# Mutations at the interface of an antibody Fv with a halobacterial Pcc1-like subunit

The surface that this antibody Fv covers on the KEOPS complex Pcc1-like subunit from Halobacteria is formed mainly by a helix and a neighbouring stretch of β-sheet. It mixes small hydrophobic side chains with acidic and basic ones, and offers backbone groups for hydrogen bonding.

Target sequence: MNRQTATVVATLTVRVPLGASGSLVDGAARVVDRTGAVARLEELTVRTVAPGLNDTTVDCRVRFEPADDASDERVRARLEDGVGVLAVEAVDSVEGDPPVVDTDPVRTG

Starting design: VH: QVQLVQSGAEVKKPGASVKVSCKAFGYTFTDHYIHWVRQAPGQGLEWVGWIDPYRGRTRYAQKFQGRVTMTRDTSISTAYMELSRLRSDDTAVYYCARAKRYIRRTLDSWGQGTMVTVSS VL: DIQMTQSPSSVSASVGDRVTIACQASQYIGLNLNWYQQRPGKAPQLLIYAAALLRSGVPSRFSGSGSGTDFTLTINSLQPEDFATYYCQQADSDPLTFGGGTKLEIK

The two are predicted to dock like this:
Amino acid sequence: MNRQTATVVATLTVRVPLGASGSLVDGAARVVDRTGAVARLEELTVRTVAPGLNDTTVDCRVRFEPADDASDERVRARLEDGVGVLAVEAVDSVEGDPPVVDTDPVRTG
Amino acid sequence: QVQLVQSGAEVKKPGASVKVSCKAFGYTFTDHYIHWVRQAPGQGLEWVGWIDPYRGRTRYAQKFQGRVTMTRDTSISTAYMELSRLRSDDTAVYYCARAKRYIRRTLDSWGQGTMVTVSS
Amino acid sequence: DIQMTQSPSSVSASVGDRVTIACQASQYIGLNLNWYQQRPGKAPQLLIYAAALLRSGVPSRFSGSGSGTDFTLTINSLQPEDFATYYCQQADSDPLTFGGGTKLEIK
């Protein structure tokens, strides 16, 4: 139980139907969040947006806590299997963020 | 309907501290970041920092590092910003603003602002 | 830190006019550019995020364009409620930085 929480950075392309609720970014986030790869989506950055006839294609970079301790190859496969995921261009497990101590108002300021 | 309600105006002397509150309504408080942004009278907008209420994680603009503390109380959906060693150029309206977790640098809902006046 | 340069600092226009406001980042920020409207005595309100995506409820007369370092907010057919100050903001990295603002005044 002394493993640091891993963070995954991935670049992928998703399809957001025109009828989807919320903003385009909310729709893209739901597509990523619903995959079997993601425990908690932490960041989504839109890179390009391509409107289509019945949907909008969003090329984005995401940062998330993975659902389990799987290899990058398995994480990629789970993302690729996600409904609305069109392509996965890159997947990297990173420890780029410094260790973060969960805090409440009493312990840190 | 998302709403951020801030504490009332404060008048302080140089060297004092101020603590501004920001109570959140209409969404799950721990799912979204709270930013603090200030605006001196007649001036533009200046970012102070953010807090992630889920873990209590914070980031501050360099000029405020060592003088600002951001905290939250998740049981009452409230974020706080405390600024210490106040000086006259800290006189500003202080806003809290919400950002969705995954687009954490887009401020989609703002509090009404809290005027903090620092005068001798 | 990424500096945001906004121009013009003020503009006078009439109801029905088309107004364009420019914003330039000191380094590449992709599409990570937001626009806010601030009416006198009020908090800022998000208009546009990701350079061109309108926030829900924002009238279609507002549009955003640009990528990289150069961005534009366009207001078509100005309405009385559009007379306000507009700010751009880069969302690429911390610290968040804002343009100096453009005050849109009635002629």
């Amino acid at each position: 139980m002394n493993r640091q929480t891993a963070t995954v950075v991935a670049t992928l392309t998703v399809r957001v139907p025109l009828g989807a609720s919320g903003s385009l970014v909310d729709g893209a986030a739901r597509v990523v969040d619903r995959t079997g790869a993601v425990a908690r989506l932490e960041e989504l950055t839109v890179r390009t947006v391509a409107p289509g006839l019945n949907d909008t294609t969003v090329d984005c970079r995401v940062r998330f806590e993975p659902a389990d301790d799987a290899s990058d190859e398995r994480v990629r496969a789970r993302l690729e299997d996600g409904v609305g995921v069109l392509a996965v261009e890159a997947v990297d497990s990173v420890e780029g963020d410094p260790p973060v101590v969960d805090t409440d108002p009493v312990r840190t300021g | 309907q998302v709403q951020l309600v801030q504490s009332g105006a404060e008048v302080k002397k140089p060297g004092a501290s101020v603590k501004v509150s920001c109570k959140a309504f209409g969404y799950t408080f721990t799912d979204h970041y709270i930013h603090w942004v200030r605006q001196a009278p007649g001036q533009g907008l200046e970012w102070v920092g953010w807090i992630d209420p889920y873990r209590g994680r914070t980031r501050y603009a360099q000029k405020f590092q060592g003088r600002v503390t951001m905290t939250r109380d998740t049981s009452i959906s409230t974020a706080y910003m405390e600024l210490s060693r106040l000086r006259s150029d800290d006189t500003a309206v202080y806003y809290c603003a919400r950002a969705k977790r995954y687009i954490r640098r887009t401020l989609d809902s703002w509090g009404q602002g809290t005027m903090v006046t620092v005068s001798s | 830190d990424i500096q945001m340069t906004q121009s013009p600092s003020s503009v006078s226009a009439s109801v029905g006019d088309r107004v364009t406001i420019a914003c330039q980042a000191s380094q590449y920020i992709g599409l990570n550019l937001n626009w806010y409207q601030q009416r006198p005595g009020k908090a800022p309100q998000l208009l546009i995020y990701a350079a061109a995506l309108l926030r829900s409820g924002v009238p279609s007369r507002f549009s955003g364009s640009g990528s990289g370092t150069d961005f534009t907010l366009t207001i078509n057919s100005l309405q009385p409620e559009d007379f306000a100050t507009y700010y751009c903001q880069q969302a690429d990295s911390d610290p968040l930085t804002f343009g100096g603002g453009t005050k849109l005044e009635i002629k």

Every structure and every statement about binding below comes from computation, not experiment. Binder residues carry the prefix H: or L: for the heavy or light chain, and target residues have no prefix. Numbering is sequential along each chain and follows no antibody scheme. Each mutant is made from, and compared with, the best design so far.

## H:Y102N

H:Y102N, in CDR-H3, is predicted to destabilize the complex severely. The tyrosine bridges helix and strand, lying against Val25, Ala29, Leu41 and Glu43 and hydrogen bonding to Asp26, while its backbone pairs with that of Leu44. The mutant cannot be placed reliably on the target, but asparagine is probably too small and polar to replace the ring.

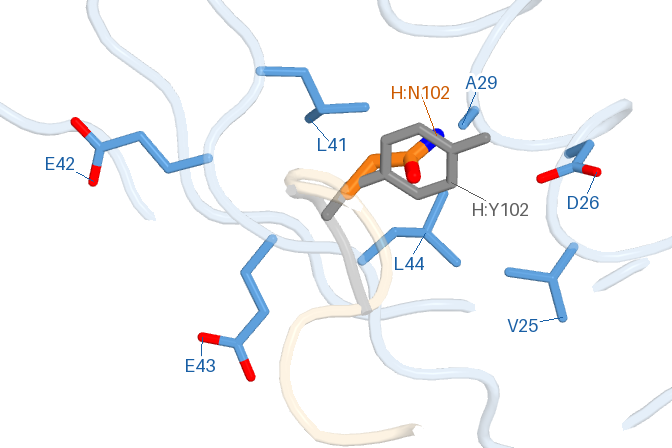
H:Y102N near Val25, Asp26, Ala29 and Leu41 to Leu44, with the old side chain gray, the new one orange and target residues blue. Only one of the repeated predictions is pictured each time, with dashes for its possible hydrogen bonds; the text follows the consensus of the predictions, so the two can differ.

## H:R101S

With H:R101S, one residue earlier in the loop, the modelled interaction gets much weaker. H:Arg101 rests against Arg40, despite their shared positive charge, and hydrogen bonds to the Leu41 backbone. Serine presumably lacks the reach for either contact, although its model is too uncertain to show this.

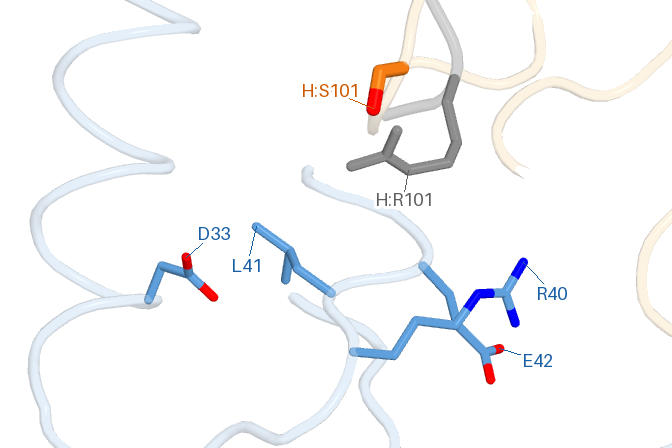
H:R101S with target residues Asp33, Arg40, Leu41 and Glu42.

## H:R101G

H:R101G also weakens the modelled interaction greatly. No dependable binding geometry emerges. Glycine removes the side chain that met Arg40 and Leu41 and may loosen the loop, but the similar result with serine suggests that losing the arginine is explanation enough.

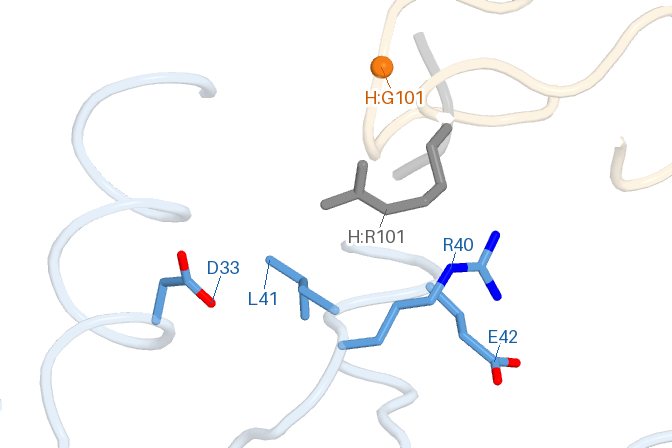
H:R101G beside Arg40, Leu41 and Glu42 of the target.

## H:R101P/L:N32Q

The double mutation H:R101P/L:N32Q is predicted to destabilize the complex. Proline cannot supply the arginine's hydrogen bond to Leu41, while glutamine lengthens a CDR-L1 side chain that only grazed Thr45. The mutant's placement is uncertain, and this comparison cannot separate the two effects.

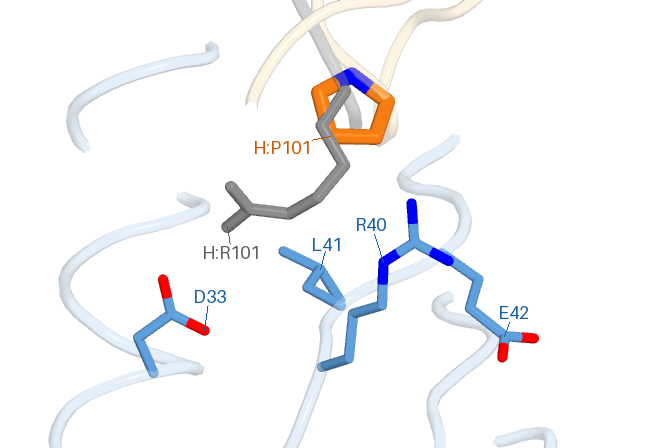
The H:R101P mutation, with Asp33, Arg40, Leu41 and Glu42 of the target.

## H:R55Y

In CDR-H2, H:R55Y makes the modelled interaction weaker. H:Arg55 forms salt bridges with Glu42 and Glu65, which a neutral tyrosine cannot do. Lost charge pairing is the likely cause, though the mutant's own contacts cannot be assigned with confidence.

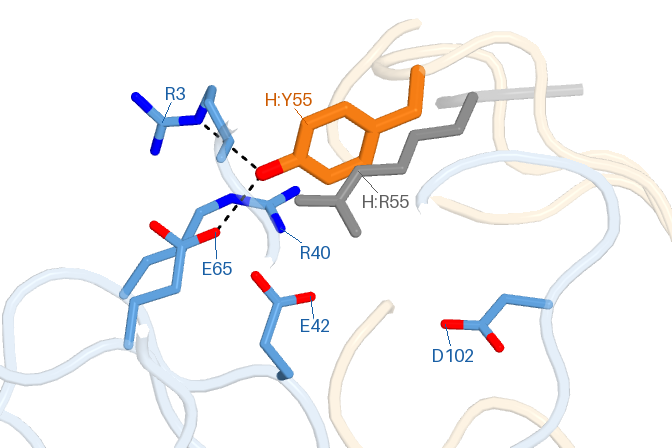
H:R55Y among target residues including Arg40, Glu42 and Glu65.

## H:Y54D/H:I103L

H:Y54D/H:I103L is predicted to stabilize the complex. In CDR-H2, H:Tyr54 simply leaned on Arg40, whereas the aspartate forms a salt bridge with it. In CDR-H3, leucine preserves the isoleucine's hydrophobic contact with Val25. The Fv also shifts, bringing H:Arg55 against Arg40 and breaking the salt bridge between H:Arg104 and Glu43.

An acid plausibly suits a spot where target and binder arginines crowd together, but neither mutation is tested alone, so the gain belongs to the pair. Both are carried forward.

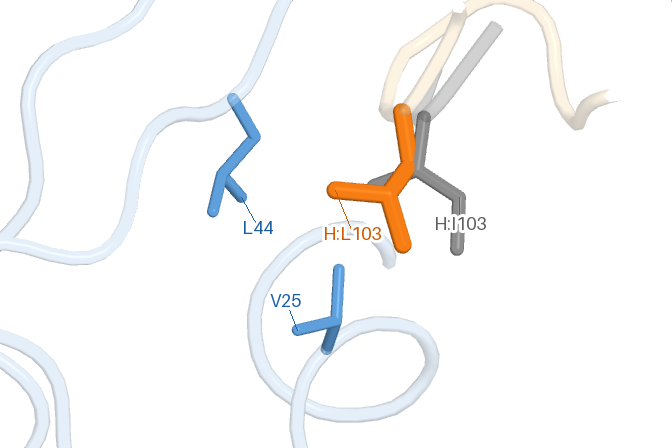
The H:I103L mutation, with target residues Val25 and Leu44.

## H:Y102E

A large predicted destabilization follows from H:Y102E. The mutation removes the ring that lay across Val25, Asp26, Ala29, Leu41 and Glu43, and leaves no trustworthy model of the complex. A carboxylate is probably ill suited to a partly hydrophobic site already flanked by two acids.

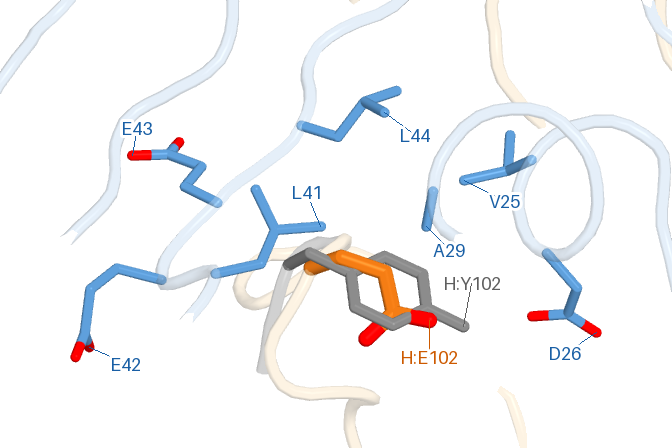
H:Y102E with Val25, Asp26, Ala29 and Leu41 to Leu44 of the target.

## L:A52I

The modelled interaction gets stronger with L:A52I, in CDR-L2. The alanine had no persistent contact with the target, but the isoleucine reaches Val49 as the Fv adjusts its position. The larger branched side chain appears to extend the hydrophobic contact made next door by L:Leu53 with Leu24. L:A52I joins the best design so far.

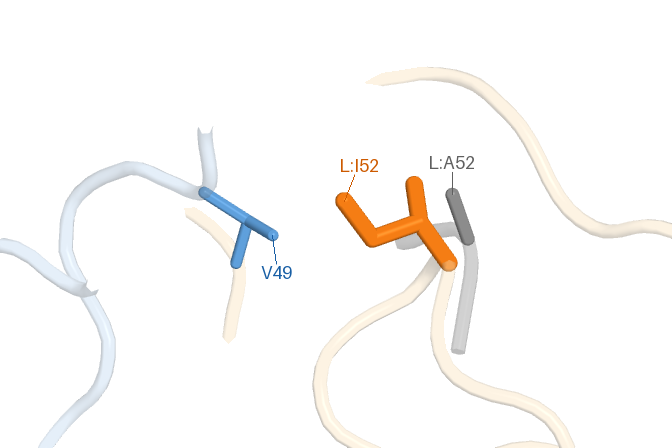
L:A52I and target residue Val49.

## H:G56M/L:L53W

Together, H:G56M/L:L53W are predicted to destabilize the complex greatly. Neither glycine nor methionine at the CDR-H2 position engages the target steadily. In CDR-L2, tryptophan keeps the leucine's contact with Leu24 and adds Val49, but L:Ile52 loses Val49 and the binder moves. Glu42 trades its salt bridge with H:Arg55 for one with H:Arg57, which also comes close to the like-charged Arg40, and L:Tyr49 gains a hydrogen bond to Ser23.

The tryptophan may crowd out its neighbour, or CDR-H2 may need the flexibility of glycine. The paired mutations leave this open.

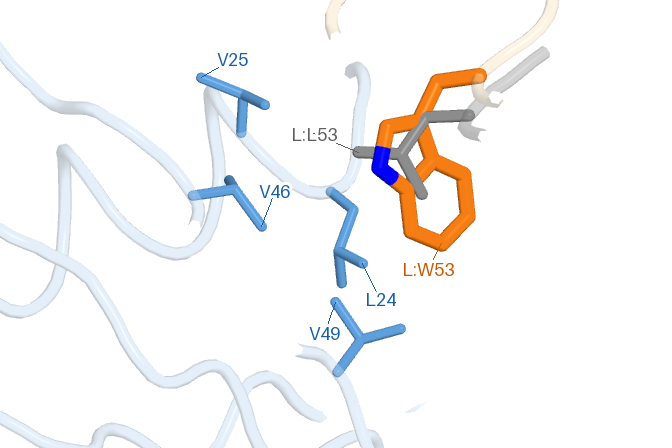
The L:L53W mutation, with Leu24, Val25, Val46 and Val49 of the target.

## H:R55Y

Made now alongside H:Asp54, H:R55Y again weakens the modelled interaction. The arginine lay against Arg40 and paired with Glu42 and Glu65, whereas the tyrosine merely brushes Arg40. The accompanying movement also costs the hydrogen bond from H:Arg101 to Leu41 and the contact of L:Ile52 with Val49, so the effect may spread beyond the lost salt bridges.

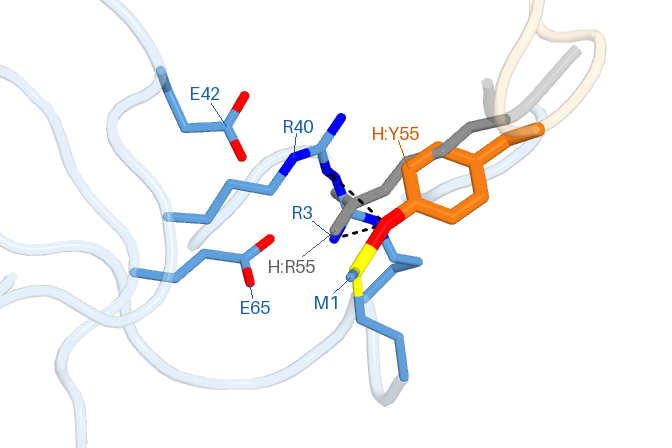
H:R55Y with Arg40, Glu42, Glu65 and the target's N-terminal Met1 and Arg3.

## H:Y102W

H:Y102W is predicted to destabilize the complex. Tryptophan retains the backbone hydrogen bond with Leu44 and the contacts with Ala29, Leu41 and Glu43, and it also packs against Leu44. However, it gives up Val25 and the hydrogen bond to Asp26. The penalty is milder than for asparagine or glutamate, suggesting that an aromatic ring meets part of the site's needs and that tyrosine's shape and hydroxyl supply more.

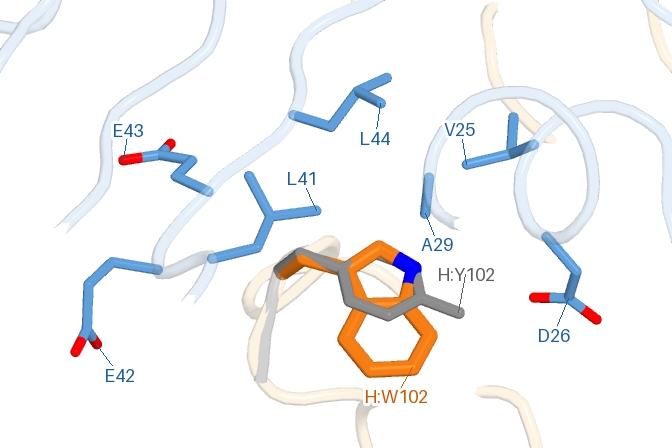
H:Y102W shown with target residues Val25, Asp26, Ala29 and Leu41 to Leu44.

## L:N32Y/L:Y49R

With L:N32Y/L:Y49R, the modelled interaction becomes far weaker. L:Asn32 had only a marginal contact with Thr45, while the framework residue L:Tyr49 covered Val25. A ring may be too bulky at the first position, and a charge unwelcome against valine at the second. With both changed and no reliable structure, neither can be singled out.

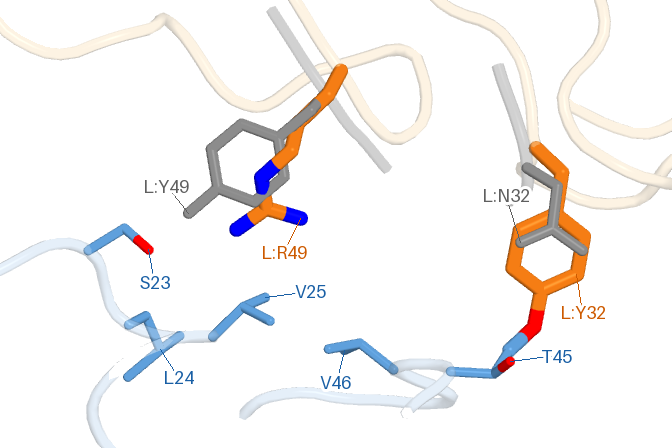
L:N32Y/L:Y49R with Ser23, Leu24, Val25, Thr45 and Val46 of the target.

## H:R101K

The charge-preserving mutation H:R101K is predicted to destabilize the complex. Lysine remains near the positive charge of Arg40 but neither packs against it nor bonds to the Leu41 backbone. The Fv shifts, and H:Asp54 loses its salt bridge to Arg40. Taken with serine and glycine, this suggests that the position depends on arginine's long reach and flat, hydrogen-bonding guanidinium group more than on charge alone.

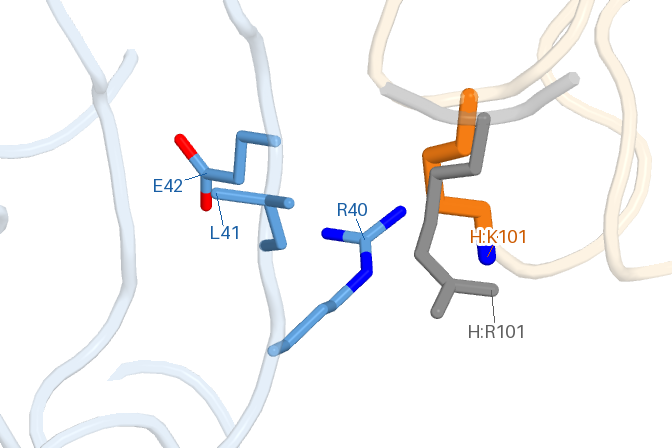
H:R101K next to target residues Arg40, Leu41 and Glu42.

## H:Y102K

H:Y102K sharply weakens the modelled interaction. The tyrosine's bridge between helix and strand is removed, and where the mutant would sit is unclear. Although lysine might in principle pair with Asp26 or Glu43, both charges fare poorly here, consistent with a need for aromatic packing.

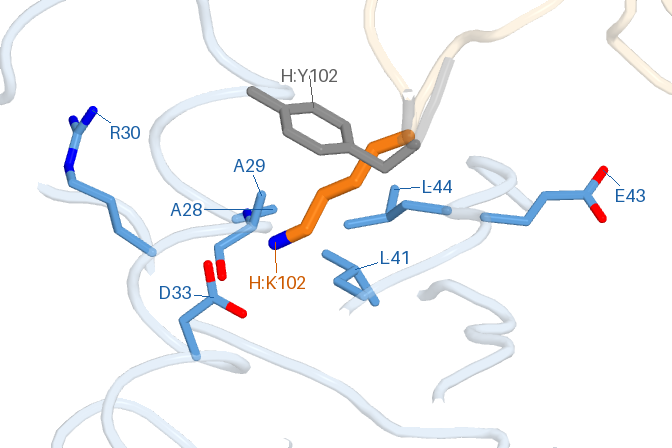
H:Y102K, laid onto the earlier design's pose, with target residues including Ala29, Asp33, Leu41 and Glu43.

## L:N32Q

On its own, L:N32Q is predicted to stabilize the complex. Where asparagine scarcely reached Thr45, glutamine packs against it and hydrogen bonds to the backbone of Val46. One extra methylene seems to bring the amide within range of the strand. This benefit may have been masked earlier by H:R101P, and the mutation is now carried forward.

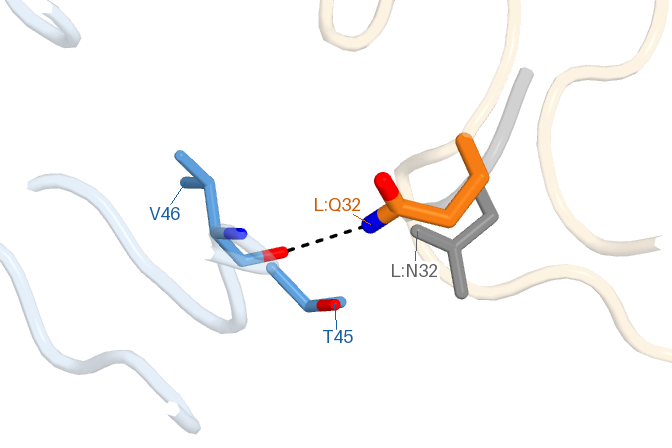
L:N32Q with Thr45 and Val46 of the target.

## H:R55Y

With L:Gln32 in place, H:R55Y once more makes the modelled interaction weaker. The binder moves, and the salt bridges to Glu42 and Glu65 give way to a glancing contact with Arg40. The same outcome in three backgrounds points to those charge pairs as the common cause.

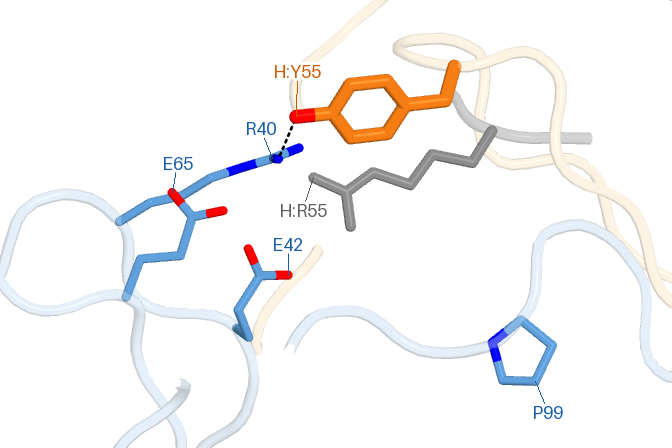
H:R55Y with target residues Arg40, Glu42, Glu65 and Pro99.

## H:T58E

H:T58E leaves the predicted stability of the complex essentially unchanged. This CDR-H2 threonine only skims Asp104 in the target's C-terminal tail, and the glutamate finds no lasting partner. Although the Fv shifts, the position appears to contribute little in either form. Threonine is retained.

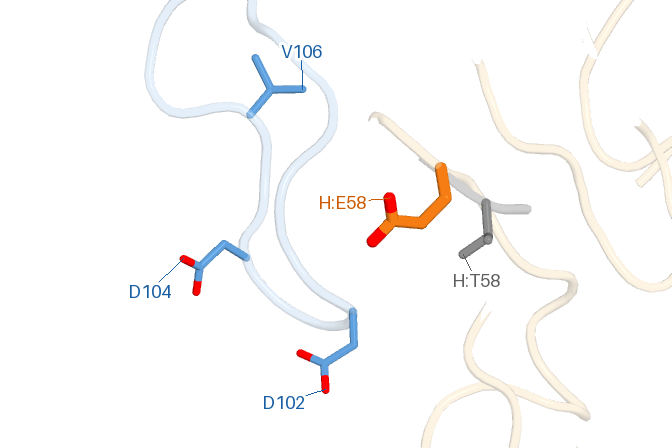
H:T58E with Asp102, Asp104 and Val106 of the target.

## H:R101P/H:R104K

The CDR-H3 pair H:R101P/H:R104K is predicted to destabilize the complex severely. Proline loses the arginine's contacts with Arg40 and Leu41 and only just reaches Glu42. H:Arg104 sat near the like-charged Arg63, whereas lysine makes no consistent contact. The other substitutions of H:Arg101 make proline a plausible cause, but its share is not isolated.

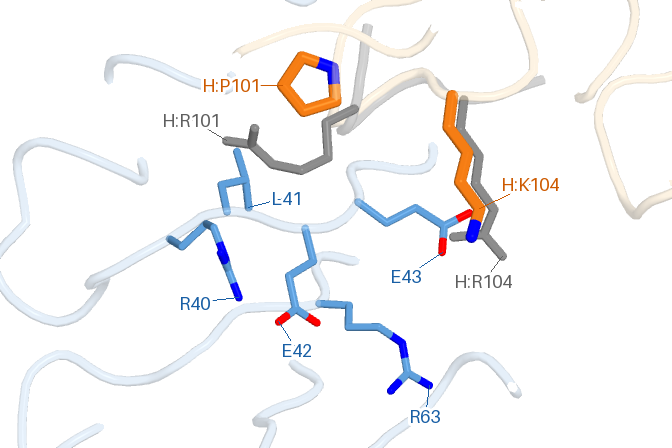
H:R101P/H:R104K with target residues Arg40 to Glu43 and Arg63.

## The design as a whole

The best design overall carries H:Y54D/H:I103L/L:N32Q/L:A52I. Its modelled interaction is much stronger than that of the starting design, and its interface is predicted with confidence.

Final design: VH: QVQLVQSGAEVKKPGASVKVSCKAFGYTFTDHYIHWVRQAPGQGLEWVGWIDPDRGRTRYAQKFQGRVTMTRDTSISTAYMELSRLRSDDTAVYYCARAKRYLRRTLDSWGQGTMVTVSS VL: DIQMTQSPSSVSASVGDRVTIACQASQYIGLQLNWYQQRPGKAPQLLIYAAILLRSGVPSRFSGSGSGTDFTLTINSLQPEDFATYYCQQADSDPLTFGGGTKLEIK

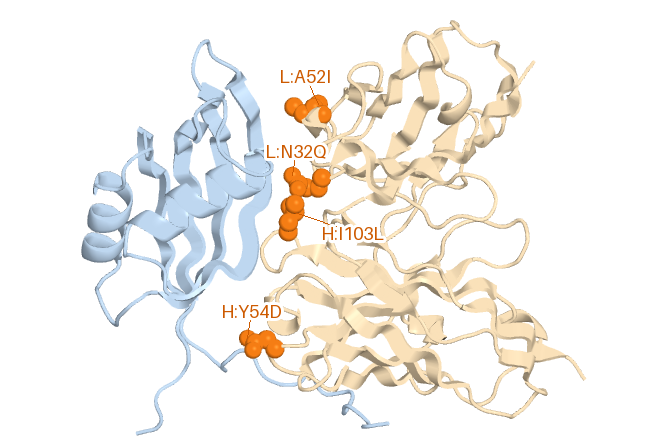
The whole final complex, with the target pale blue, the binder pale orange and side chains that differ from the start as orange spheres.

## What the predictions favor

At the centre of the interface, the predictions favor H:Tyr102, whose ring spans helix and strand and which hydrogen bonds to Asp26, together with H:Arg101 against Arg40 and the Leu41 backbone. Beside them, they favor complementary charges: H:Arg55 for Glu42 and Glu65, and H:Asp54 for Arg40. The aspartate is supported only jointly with H:Leu103, an aliphatic partner for Val25.

On the light chain, modest extensions are preferred, with hydrophobic L:Ile52 reaching Val49 and the amide side chain of L:Gln32 reaching Thr45 and the Val46 backbone. L:Tyr49 and L:Leu53 cover Val25 and Leu24. The final model also pairs H:Lys100 with Asp26 and H:Arg105 with Glu43, and sets the framework residues H:Lys19 and H:Thr71 against the target's tail, but no mutant tests these contacts.

The predictions argue against small or charged replacements for H:Tyr102, shortening H:Arg101, and exchanging H:Arg55 for tyrosine. Even the conservative H:Y102W and H:R101K are disfavored. The pairs H:G56M/L:L53W and L:N32Y/L:Y49R are also best avoided, and the former shows that a mutant can gain contacts yet have a weaker modelled interaction overall.